# Exploring a nanobody against an HTH cro/C1-type protein

The target is an HTH cro/C1-type domain-containing protein from Pseudomonadota.

Target sequence: MNAPTDVQIINDADGKPAFVVIPYAQYLAQKIEPDLIPHEVVSRIVDGATPIRAWREHLNLTQDEVAKRMGITQPAFAQQETVSKPRKATREKIAAAFGITANQLEL

Starting nanobody: QLQLVESGGGLVQAGGSLRLSCTASGSVDVAGWFRQGPGKEREFVAVIRLSDGKKYYVDSVKGRFTISRDNAKNTLYLQMNSLKSEDTAVYYCAALREVYGGFSGYWGKGTRVTVSS

The two are predicted to dock like this:
Amino acid sequence: MNAPTDVQIINDADGKPAFVVIPYAQYLAQKIEPDLIPHEVVSRIVDGATPIRAWREHLNLTQDEVAKRMGITQPAFAQQETVSKPRKATREKIAAAFGITANQLEL
Amino acid sequence: QLQLVESGGGLVQAGGSLRLSCTASGSVDVAGWFRQGPGKEREFVAVIRLSDGKKYYVDSVKGRFTISRDNAKNTLYLQMNSLKSEDTAVYYCAALREVYGGFSGYWGKGTRVTVSS
Repeated sequence: MNAPTDVQIINDADGKPAFVVIPYAQYLAQKIEPDLIPHEVVSRIVDGATPIRAWREHLNLTQDEVAKRMGITQPAFAQQETVSKPRKATREKIAAAFGITANQLEL
Repeated sequence: QLQLVESGGGLVQAGGSLRLSCTASGSVDVAGWFRQGPGKEREFVAVIRLSDGKKYYVDSVKGRFTISRDNAKNTLYLQMNSLKSEDTAVYYCAALREVYGGFSGYWGKGTRVTVSS
């Protein structure tokens, strides 16, 4: 899940959502680059965090909450989080638990 | 779309040195190196943030490898000294370019480094 964005919703005559207004630059970025990595995540990685920890902290998730989503113990997730080069299958499971794409976690 | 082209790989004896290059077709904001040894998964080696030159290295290469950039040439370097057989891998250049809403990531095709004992 991306960070919250400021959007405007325009309703139709029946009061139902009809249009979403986003900045044009944001529209182009989403259309052209679907696997964007947030500035905060990149900053943490440059500071030495693993991609997994950088994303978890950015998403404001605890290790326990991620472990619950994955169906594993919190110590098992904590160990996976310290690995800078997790296996592809592990990356896919963690990306799903974060609500992001595996490409966003690959860096 | 940004293109990254690595060069400088080759065969070198243990204890030797080698410098890898990665030329970008446009500006980048964060750049780094990854490597994939035989039968292993791709692993992080080094990263540099180009705005302030902040760097980070995996522990196994600290003191031996140096990441740097020539801004005029849009080229990233990895100076590898005191090479060990464990450094044998395909080395990949990677970069992040800032766009609206975040960073977009790009990978090179890789350059092979073989360290013989």

Every structure and binding outcome here is computed rather than measured.

## 1. What do V30→R, Y100→L, F103→Y and Y106→R do to the nanobody?

Binder V30 touches target V46, Y100 touches target P23, A25 and Q26, and F103 meets target I37, H39 and V42. Binder Y106 has no steady partner. Predicted binding is far weaker. No reliable pose emerges, and no single swap can be blamed.

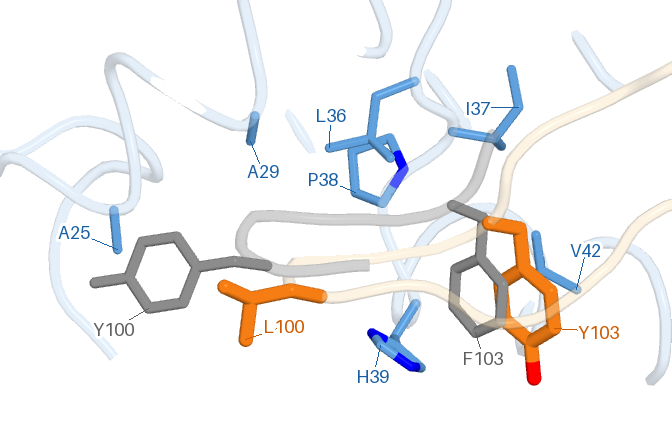
F103→Y and Y100→L, with old side chains gray, new ones orange and target residues, including A25, H39 and V42, blue. Here and below, any dashes link polar atoms that lie close in one sampled model; only those that persist from model to model count as bonds in the text.

## 2. How does F103→E fare?

Binder F103 rests against target H39 and V42, and its backbone hydrogen-bonds to that of target I37. The calculation strongly disfavors this mutant and cannot place it confidently. A charged carboxylate is probably a poor substitute for a ring on this partly nonpolar patch.

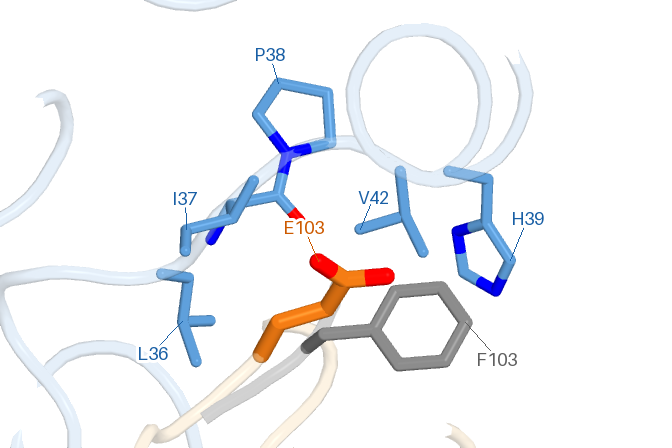
F103→E laid onto the earlier pose, near target I37, H39 and V42.

## 3. What comes of V30→Y, V47→L, Y100→W and S104→H?

Binder V30 contacts target V46, which binder V47 grazes. Y100 lies on target P23, A25 and Q26, and S104 hydrogen-bonds to target E33. The mutant is predicted to bind more weakly. All four side chains grow, so crowding is possible, but the pose is too uncertain to tell.

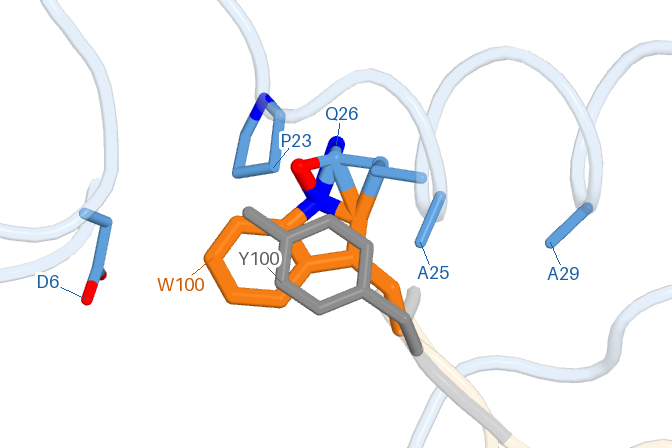
Y100→W near target P23, A25 and Q26.

## 4. What if F103→H is paired with S104→L?

The binder's phenylalanine covers target H39 and V42, and its serine bonds to target E33. Predicted binding is weaker, with no dependable pose. Histidine is more polar than phenylalanine and leucine lacks a hydroxyl, and either difference could matter.

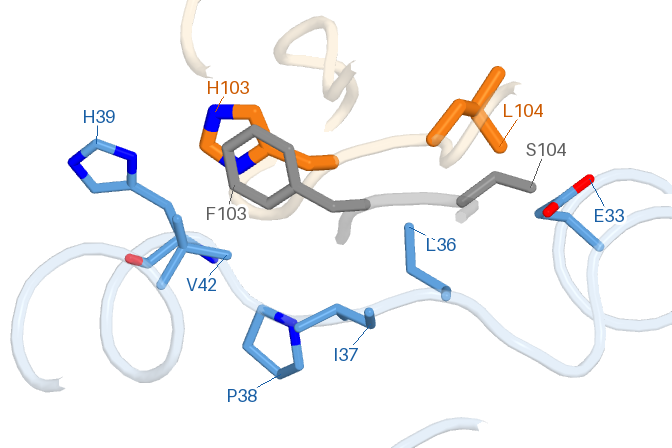
F103→H and S104→L near target E33, H39 and V42.

## 5. What follows from G101→F and Y106→K?

Binder G101 only brushes target L36, and binder Y106 makes no lasting contact. The pair is heavily disfavored by the calculation, so the starting nanobody remains the working design. No pose is trustworthy, though a ring replacing flexible glycine might strain this version of the loop.

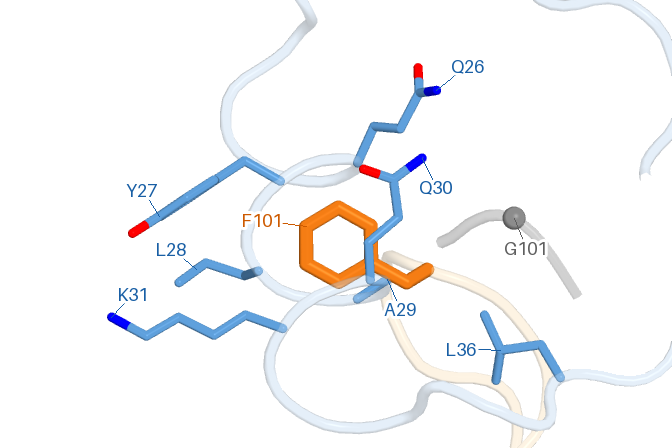
G101→F laid onto the earlier pose, near target Q26, A29 and L36.

## 6. What does G105→L do?

Binder G105 has no side chain and no steady target contact. Predicted binding is far stronger, and this mutant becomes the working design. The leucine settles against target I37 and L107, while binder L96 and W107 lose contact with target L107. It probably fills a hydrophobic space that glycine leaves open.

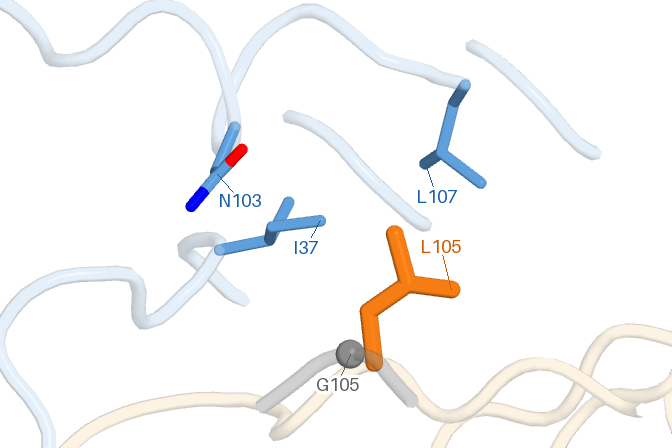
G105→L near target I37, N103 and L107.

## 7. How do V30→F, Y56→T, V99→L and Y100→L add up?

Binder V30, Y56 and V99 touch target V46, G48 and L36 respectively, and Y100 touches target A25 and Q26. Predicted binding is about the same, and the swaps are not kept.

F30 adds target V42, L99 adds target Q30 and E33, and L100 shifts to target V7, I22 and Q30. However, T56 loses its partner, binder R49 leaves target V46, and binder K54 loses its salt bridge to target D47. Gains and losses may cancel.

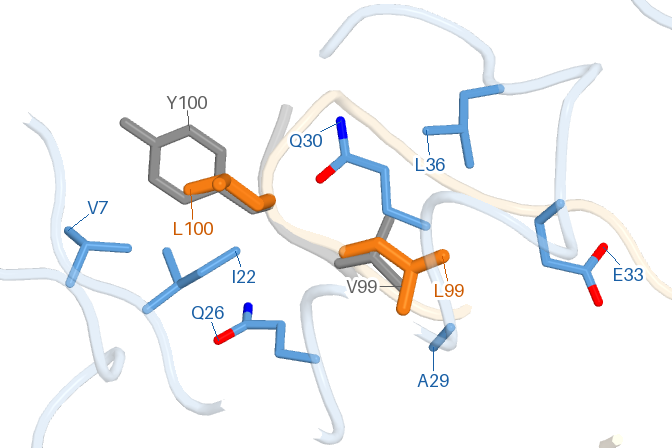
Y100→L and V99→L near target V7, I22, Q30 and L36, with the old binder laid onto the new pose.

## 8. What happens with G101→Y and F103→Y?

Binder G101 skims target L36 and H39, while F103 holds target I37, H39 and V42. This mutant is predicted to bind much more weakly. Yet Y103 preserves those contacts and Y101 reaches target A25, Q26 and A29, so the contacts do not explain the drop.

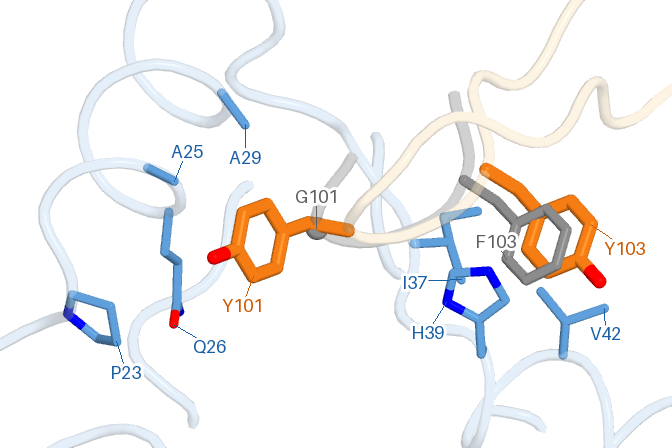
G101→Y and F103→Y near target A25, Q26, H39 and V42.

## 9. What is the effect of Y100→G?

Binder Y100 leans on target A25 and Q26. Predicted binding is essentially unchanged, and the working design stays. Glycine merely grazes target L36, and binder V30 loses target V46. The ring at 100 apparently contributes little overall.

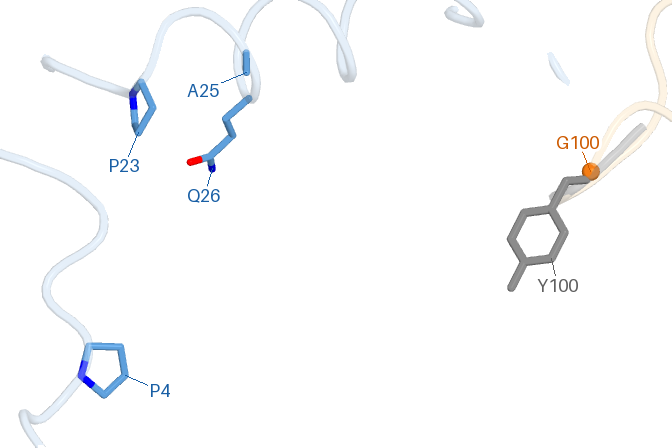
Y100→G near target P23, A25 and Q26.

## 10. Where do L50→F, V99→R, Y100→G and F103→Y lead?

Binder L50 has no steady partner, V99 touches target L36, Y100 touches target A25 and Q26, and F103 meets target I37, H39 and V42. The mutant is predicted to bind more tightly, and all four swaps are carried forward.

R99 keeps target L36 and forms a salt bridge with target E33. Y103 retains the old contacts, G100 brushes target H39, F50 stays unengaged, and binder V30 gains target V42. The charge pair is a plausible cause, though it is not tested alone.

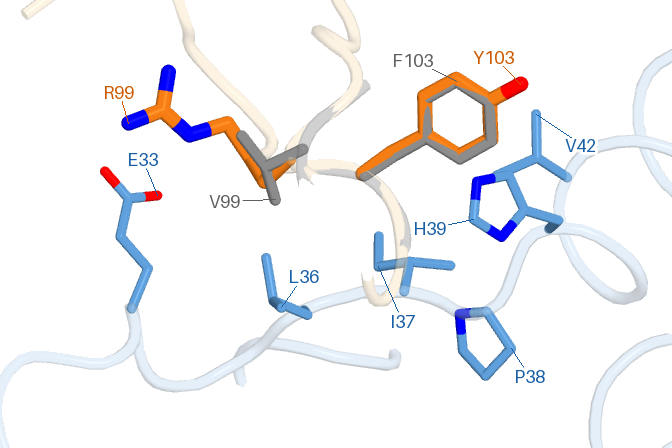
V99→R and F103→Y near target E33, L36, H39 and V42.

## 11. How does K54→Y compare?

Binder K54 lies along target V46 and D47, forming a salt bridge with the latter. Predicted binding is far weaker than for the working design. Tyrosine keeps only target V46, while binder V30 and R49 lose target V42 and V46 respectively. The lysine's charge probably anchors this side of the interface.

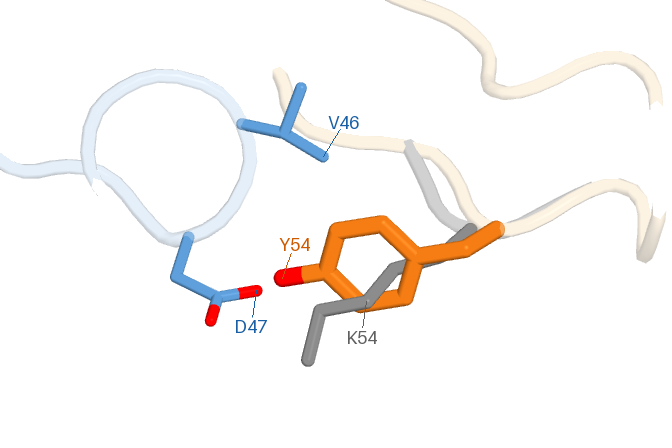
K54→Y near target V46 and D47.

## 12. What about V28→I, E98→D, R99→L and S104→G?

Binder V28 lacks a steady contact, E98 hydrogen-bonds to target H39, and both R99 and S104 bond to target E33. The calculation disfavors the combination.

D98 keeps its hydrogen bond and I28 stays unengaged, but L99 holds only target L36, and G104 just skims target P34 and L36. Binder Y106 gains target P34, while binder E41 stops resting on target R87. Losing both links to target E33 is the likeliest cost.

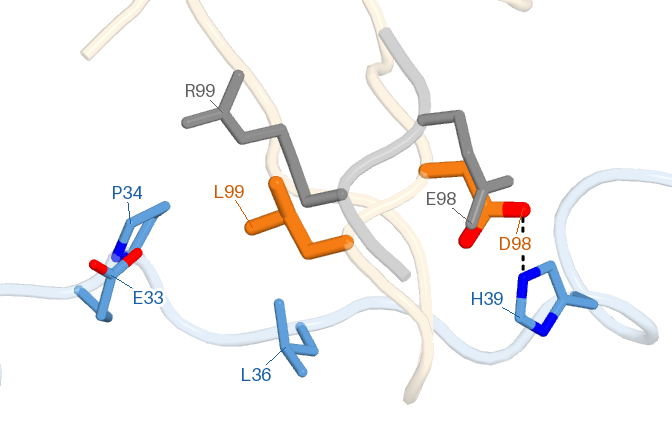
R99→L and E98→D near target E33, L36 and H39.

## 13. What does G102→I bring?

Binder G102 lightly touches target L36, I37, P38 and H39. The mutant is predicted to bind far more weakly and has no convincing pose. There may be no room for a branched side chain, or the loop may need glycine's backbone freedom.

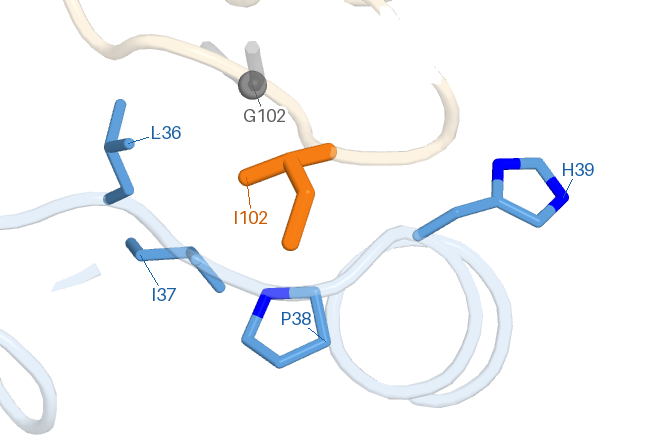
G102→I near target L36, I37, P38 and H39.

## 14. How do V47→T, Y56→G, E98→L and R99→L fare?

Binder V47 and Y56 rest on target V46 and G48 respectively, E98 bonds to target H39, and R99 pairs with target E33. This set is strongly disfavored by the calculation, and its pose is uncertain. Leucine side chains can make neither polar link, though the other swaps may share the blame.

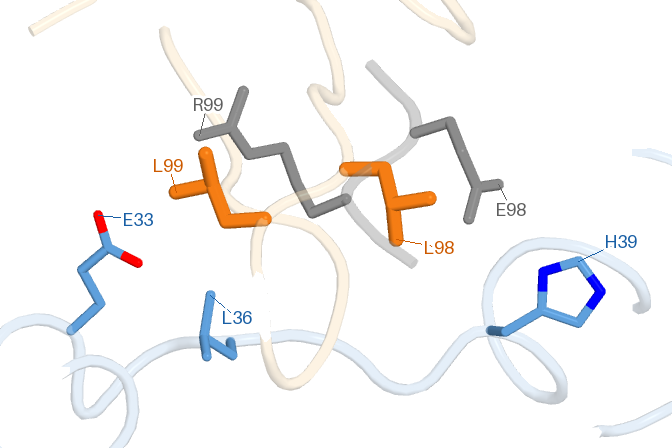
E98→L and R99→L near target E33, L36 and H39.

## 15. What if E98→D comes with G101→Y?

Binder E98 hydrogen-bonds to target H39, and G101 grazes target L36 and H39. Predicted binding is stronger, and both swaps enter the working design.

D98 keeps the bond, while Y101 spreads over target A3, P4, A25, Q26 and A29, a largely nonpolar surface suited to a ring. Mutant 8 also has this tyrosine, so context seems to matter. Perhaps glycine at binder position 100 now gives it room, although positions 50, 98 and 99 differ too.

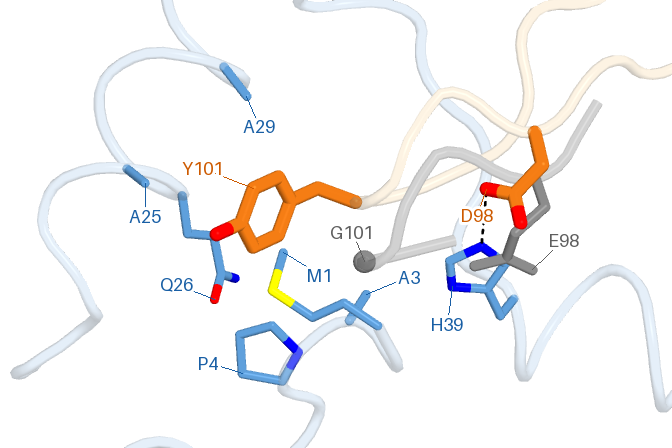
G101→Y and E98→D near target A3, P4, A25, Q26, A29 and H39.

## 16. What results from R99→V and Y101→G?

Binder R99 engages target E33 and L36, and Y101 covers the patch around target P4 and A25. Predicted binding is weaker. Valine keeps only target L36, and glycine scarcely reaches target L36 and H39. A salt bridge gained between binder E43 and target K85 apparently cannot offset the losses.

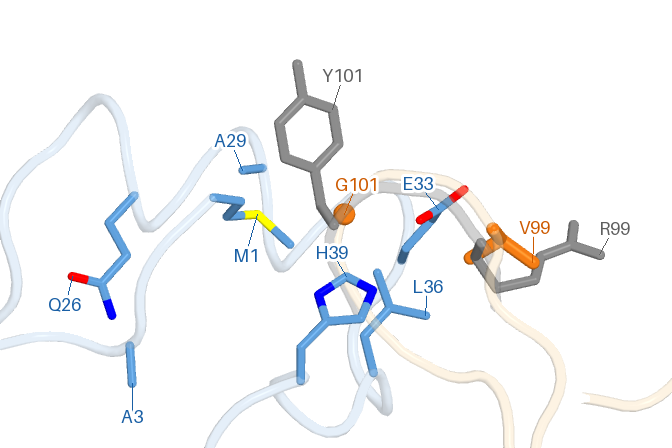
R99→V and Y101→G near target A3, Q26, E33 and L36.

## 17. What do D98→G and Y101→N change?

Binder D98 bonds to target H39, while Y101 lies across target A3, P4, A25, Q26 and A29. The mutant is predicted to bind much more weakly. G98 has no steady partner, and N101 only brushes target L36, P38 and H39. Binder Y103 gains a hydrogen bond to target H39, but losing both acid and ring probably outweighs it.

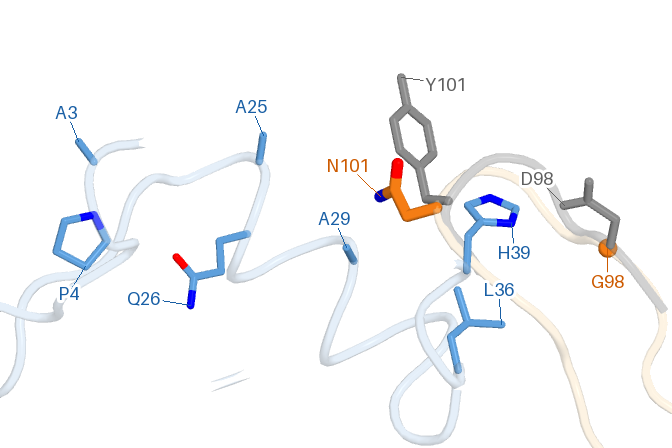
D98→G and Y101→N near target P4, A25, Q26 and H39.

## Which design comes out best?

Mutant 15 does, with a confidently modelled interface and far stronger predicted binding than the start. It carries L50→F, E98→D, V99→R, Y100→G, G101→Y, F103→Y and G105→L.

Final sequence: QLQLVESGGGLVQAGGSLRLSCTASGSVDVAGWFRQGPGKEREFVAVIRFSDGKKYYVDSVKGRFTISRDNAKNTLYLQMNSLKSEDTAVYYCAALRDRGYGYSLYWGKGTRVTVSS

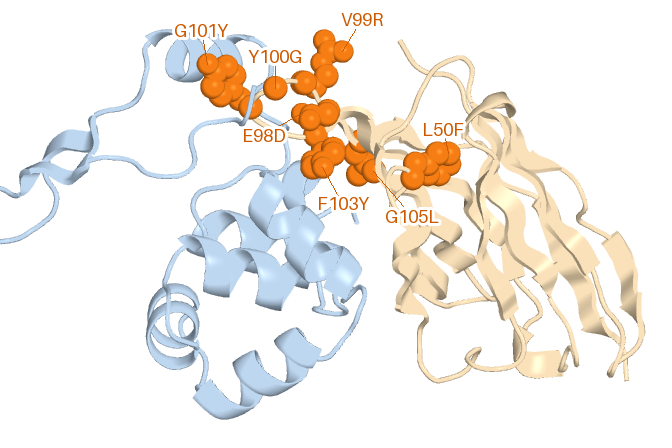
The final complex, with the target pale blue, the binder pale orange and changed side chains as orange spheres.

## What does this target want from a binder?

The predictions favor hydrophobic packing flanked by matched charges. Single swaps give the clearest support: leucine at binder position 105 against target I37 and L107, lysine at 54 beside target D47, and glycine at 102. At 103, phenylalanine or tyrosine covers target H39 and V42 while the backbone bonds to target I37.

Combined swaps suggest an acidic side chain at 98 for target H39, and arginine at 99 with serine at 104 for target E33. They also favor tyrosine at 101 for the patch around target P4 and A25, at least in a loop with glycine at 100.

The calculations argue against an acid at 103, bulk at 102, neighboring rings at 100 and 101, and stripping away the polar partners of target E33, H39 and D47.